Nanobody substitutions against a bacterial VOC domain-containing protein

An aspartate on a helix, a negative charge beside isoleucine, methionine and leucine side chains, was the most distinctive residue of the site on this target, a bacterial VOC domain-containing protein. All structures and changes in binding described here were computed, not measured.

Target sequence: MSELEHVNVTVPDPKATAGMLIDLFGWHIRWEGPSMEGQGYTVHVGSEKSYVALYTGPGPQTVPKKDASYVTRGGLNHLGVVVDDLDAVETKVKSLGFEPTSHADYEPGRRFYFTDADGVEIEVISYDKV

Starting nanobody: QVQLVESGGGLVQPGGSLRLSCAASGSIDLILGMGWYRQAPGEQRESVASMVFYAGPNYADSVKGRFTISRDNAKNTVALQMNSLKPEDTAVYYCHARLYISRKVEDYWGQGTQVTVSS

Numbering ran sequentially along each chain, without an antibody scheme. The aspartate, target D23, began hydrogen-bonded to binder Y54 in CDR2 and salt-bridged to binder R98 in CDR3. Each variant of the binder was made from the best design so far, the reference, and replaced it only if predicted to bind better.

1. The predicted effect of Y100W and R103N on binding was strongly unfavorable. In CDR3, Y100 had rested against target I22, H28 and I29 and hydrogen-bonded to the I29 backbone, while R103 had bonded to target H28 and formed a salt bridge with E48. The variant could not be placed reliably, perhaps because of the larger ring, the lost charge or both.

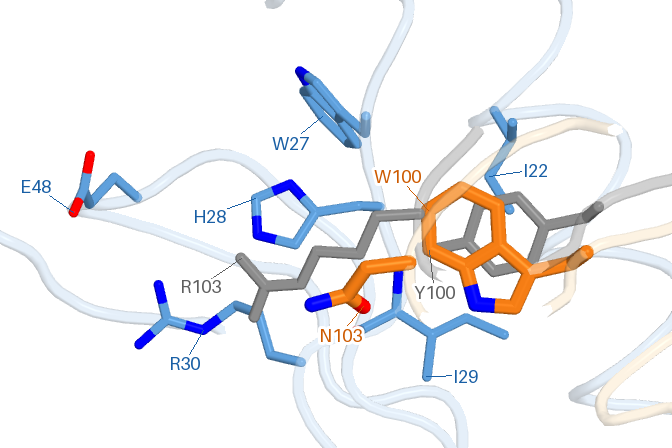
Y100W and R103N near target I22, H28, I29 and E48, with old side chains gray, new ones orange and target residues blue. Only one of the repeated predictions is pictured each time, with dashes for its possible hydrogen bonds; the discussion ignores those that don't recur across predictions.

2. With Y54K in place, predicted binding was weaker than that of the reference. The tyrosine had lain against target A16, G19, M20, D23 and L96. Lysine touched target A16, T17 and M20 and made a salt bridge to D118, which apparently did not repay the lost ring and D23 hydrogen bond.

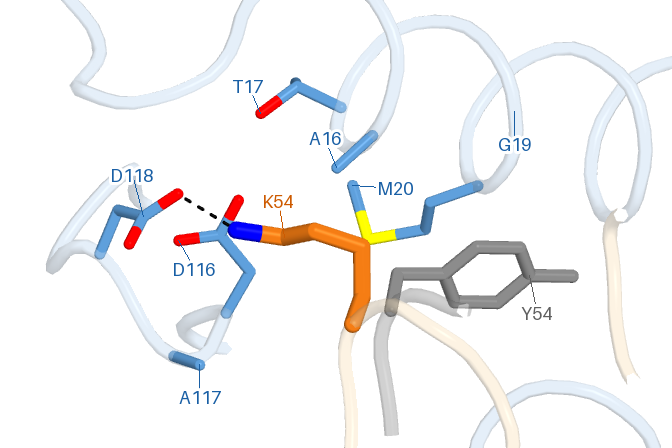
Y54K near target A16, T17, M20 and D118.

3. The binder carrying L32G and R103Y fell far below the reference in predicted binding. L32 in CDR1 had covered target G19, and glycine left no side chain to do so, while tyrosine lacked the charge that had paired with target E48. No dependable pose emerged to distinguish these losses.

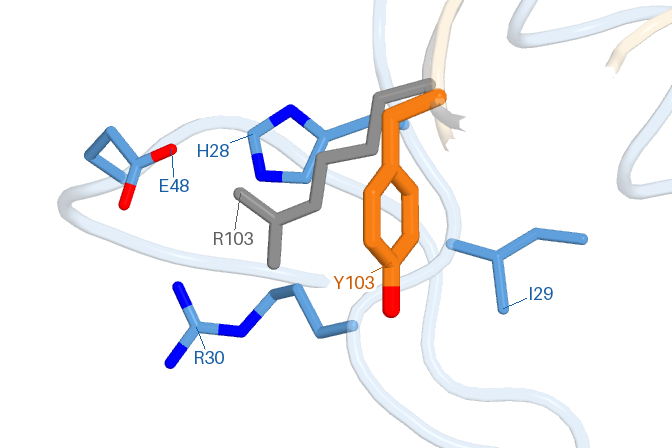
R103Y overlaid on the earlier pose, near target H28 and E48.

4. L30F and N58D together had a strongly unfavorable computed effect. L30 in CDR1 had leaned on target K15, whereas N58 in CDR2 had only grazed target S95. The variant's placement was uncertain, so contacts could not explain the result.

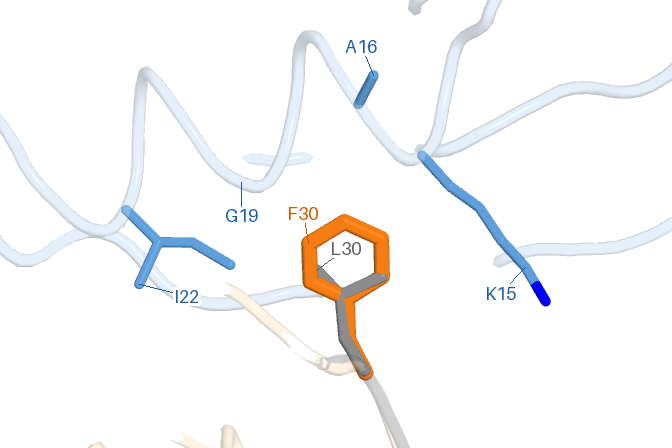
L30F near target K15, A16, G19 and I22.

5. With Y100H and R103Y, the target was predicted to be engaged less well. Histidine preserved the contacts of Y100, including its hydrogen bond. Y103 still touched target H28 but lost the hydrogen bond to it and the E48 salt bridge, a plausible but unisolated cause.

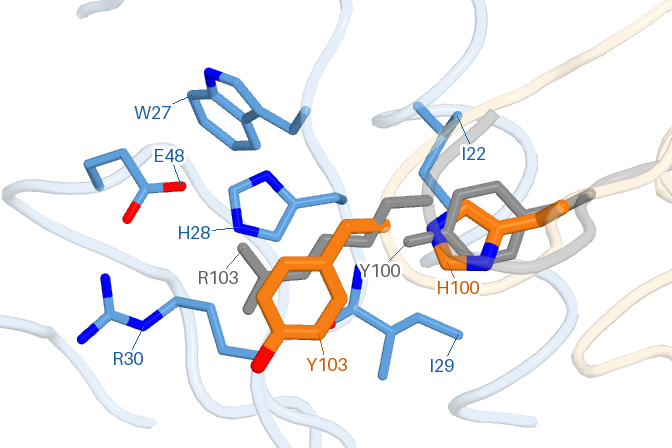
Y100H and R103Y near target I22, H28, I29 and E48.

6. The binder carrying L32I and V52Y outperformed the reference in predicted binding, and both substitutions were kept. Binder residue 32 exchanged its contact with target G19 for one with D23, and residue 52 in CDR2 stayed against target L96, perhaps offering it a broader surface. Neither could be credited alone, and the gain came although binder R98 approached the likewise positive target K92.

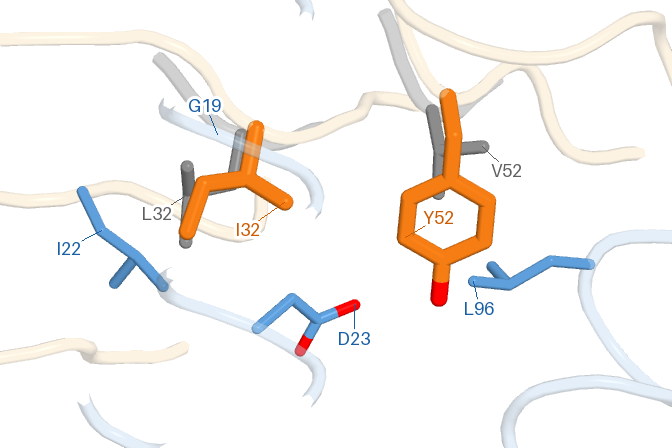
L32I and V52Y near target G19, D23 and L96.

7. For L30F with R103Y, the predicted effect was strongly unfavorable. Rigid rings replaced the leucine beside target K15 and the charged CDR3 arginine, and no reliable complex formed in the model. Both substitutions had appeared in earlier losing pairs, but neither was tested alone.

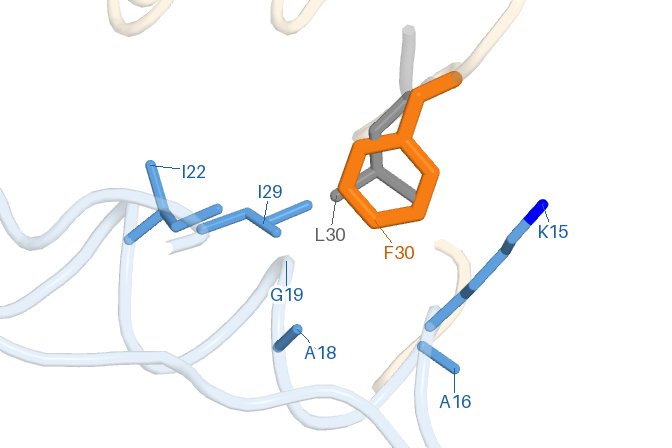
L30F near target K15, A16, A18 and I22.

8. With Y54S and V105E, modelled binding was far worse, and the pose was unresolved. Serine was probably too short to span target M20, D23 and L96 as tyrosine had. In CDR3, glutamate put a charge where valine had brushed the nonpolar target I22.

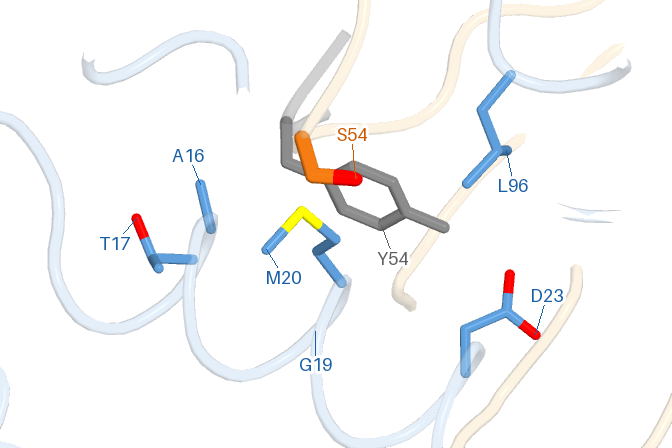
Y54S overlaid on the earlier pose, near target M20, D23 and L96.

9. The variant carrying I32V and Y52R greatly underperformed the reference in predicted binding. V32 still met target D23, and R52 retained contact with target L96 while adding a salt bridge to D23. The contacts did not explain the drop, though stripping water from charges can cost more than pairing them returns.

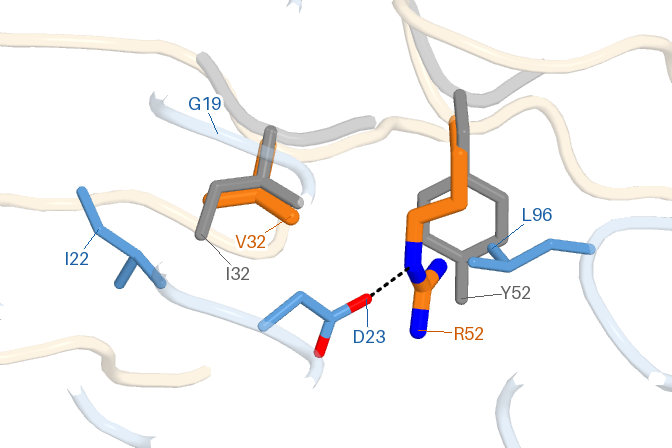
I32V and Y52R near target D23 and L96.

10. The computed effect of F53V was favorable, and it entered the reference. In CDR2, phenylalanine had hardly reached target A16, whereas the smaller valine settled against it and the pose shifted. Binder D29 gained a salt bridge to target K15, despite nearing the negative E32, and binder L30 reached target A16. Binder I32, Y52 and Y54 gave up contacts with target D23, L96 and A16, respectively. The smaller side chain seemed to let the whole nanobody sit better.

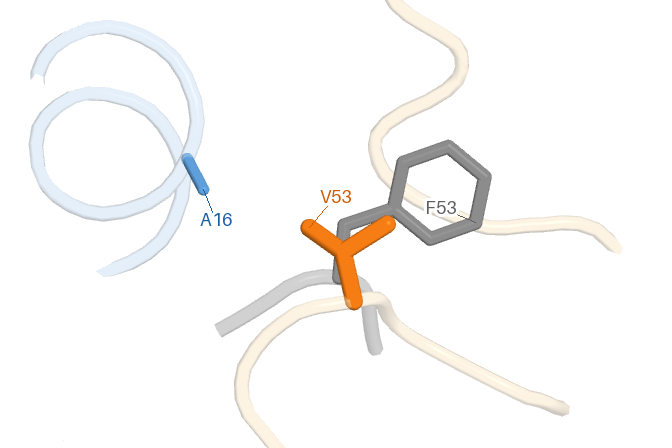
F53V beside target A16.

11. With Y54F and N58T, predicted engagement was worse. F54 kept the nonpolar contacts and added target F98 but, lacking a hydroxyl, lost the bond to D23. T58 touched target S95 and L96 and bonded to the S95 backbone, and binder Y52 regained target L96. A decline despite these additions suggested that the hydroxyl mattered, although the pair could not prove it.

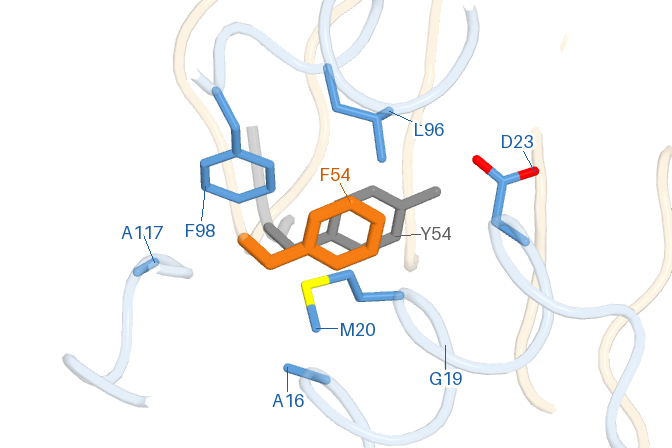
Y54F near target M20, D23, L96 and F98.

12. The binder carrying I32V and Y100M was predicted to bind far less well and had no trustworthy pose. In the reference, I32 covered target G19, while Y100 now lay against target K15, I29 and E32 and hydrogen-bonded to E32. Methionine offered neither ring nor hydroxyl, and the shorter valine may also have contributed.

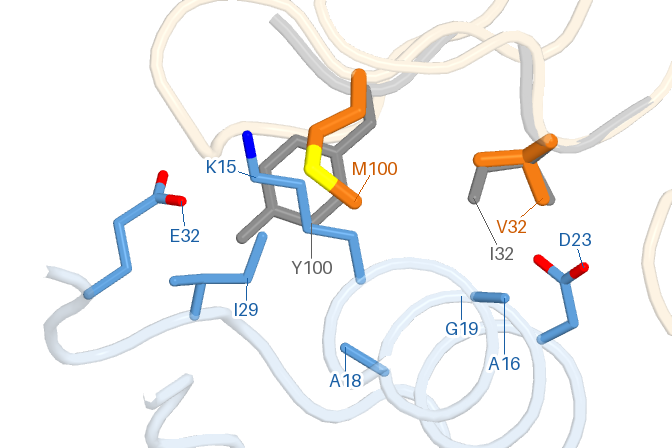
Y100M and I32V overlaid on the earlier pose, near target K15, G19, I29 and E32.

13. Y100R with V105F had a strongly unfavorable predicted effect, again leaving the placement uncertain. Arginine might have paired with target E32, but it removed the ring and brought positive charge toward target K15. Phenylalanine may have crowded target I22, where V105 had rested.

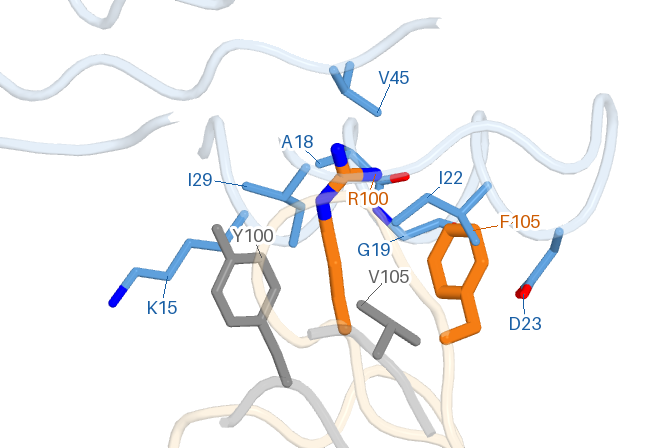
Y100R and V105F overlaid on the earlier pose, near target K15, I22 and I29.

14. With I32L and V53G, predicted binding was about equal to that of the reference, which was retained. L32 still covered target G19, but G53 scarcely reached target A16, and the pose moved. Binder D29 left target K15 and E32, and binder L30 left target A16. In apparent compensation, binder Y54 regained target A16, and binder Y100 regained target I22 and H28.

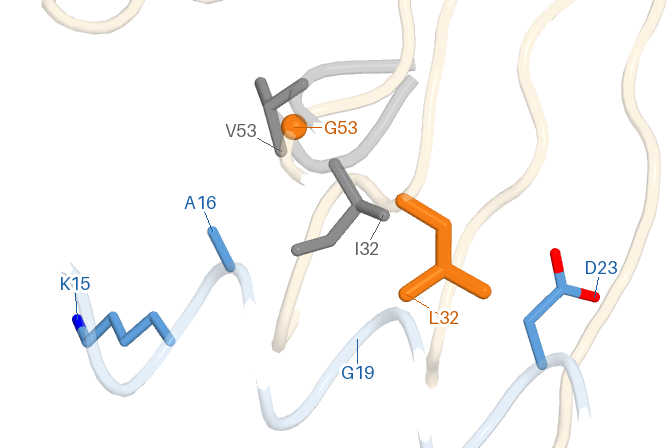
I32L and V53G near target K15, A16 and G19.

15. The binder carrying G56R and R103M surpassed the reference in predicted binding and replaced it. In CDR2, G56 had only skimmed target L96, whereas R56 hydrogen-bonded to the backbone of target G97. Like the arginine before it, M103 lay along target I29, W31 and E32, and it kept its backbone hydrogen bond to E32 while losing a second bond there.

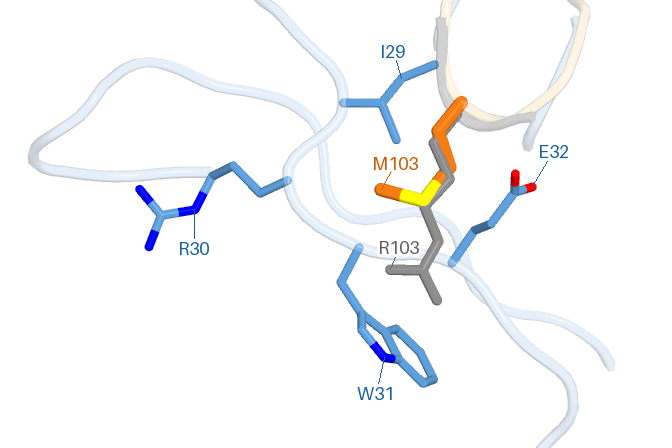
R103M near target I29, R30, W31 and E32.

16. The predicted effect of the reversal M103R was unfavorable, so methionine stayed. Arginine restored the second bond to target E32 but lost contact with I29 and W31. This isolated the benefit of methionine in this background, probably because an uncharged, flexible chain suited those nonpolar strand residues. The contribution of binder R56 remained unknown.

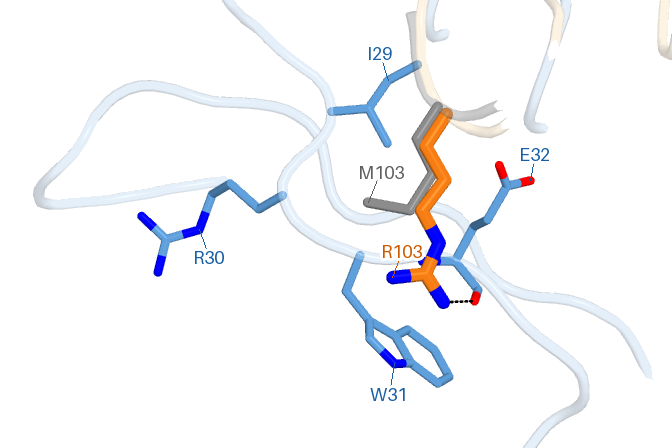
M103R near target I29, R30, W31 and E32.

17. With I32L and N58F, the target was predicted to be engaged better, and both were kept. Binder residue 32 remained on target G19, F58 made no consistent contact where asparagine had grazed target S95, and binder R98 ceased to rest against target D23. These contacts did not account for the gain.

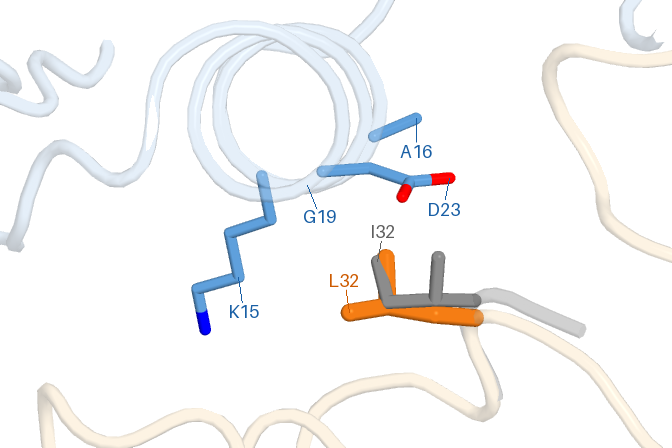
I32L near target K15, A16, G19 and D23.

Variant 17 was the best overall, with predicted binding far better than at the start and a confidently modelled interface. It carried V52Y, F53V, G56R, N58F and R103M, with position 32 back at leucine.

Final nanobody: QVQLVESGGGLVQPGGSLRLSCAASGSIDLILGMGWYRQAPGEQRESVASMYVYARPFYADSVKGRFTISRDNAKNTVALQMNSLKPEDTAVYYCHARLYISMKVEDYWGQGTQVTVSS

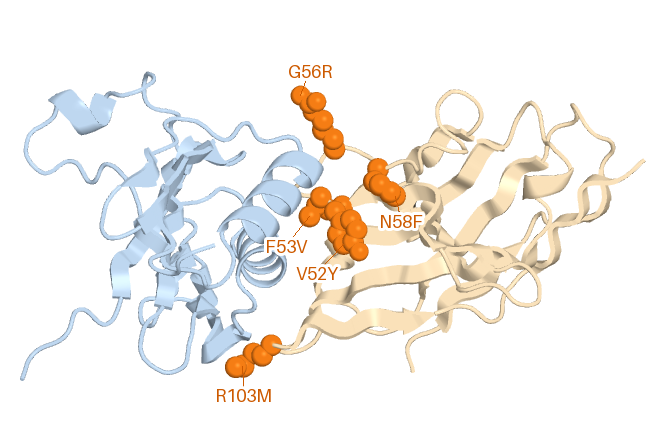
The final complex, with the target pale blue, the binder pale orange and side chains that differ from the start as orange spheres.

The predictions favored a binder built around two tyrosines, each combining ring contacts with a hydrogen bond: Y54 across target G19, M20 and L96, bonded to D23, and Y100 against target K15 and I29, bonded to E32. In the final pose they preferred valine to phenylalanine at binder position 53, against target A16, and methionine to arginine at 103, against target I29 and W31. Aliphatic binder residues L30, L32 and V105 covered the target helix from K15 to I22, binder D29 paired with target K15, and binder A55 and R56 met target L96 and G97.

The predictions disfavored replacing either tyrosine, shortening binder residue 32 to valine or glycine, and placing aromatic rings at binder positions 30, 103 or 105, although most of that evidence came from paired substitutions. They also argued against trading nonpolar contact for an extra salt bridge or hydrogen bond.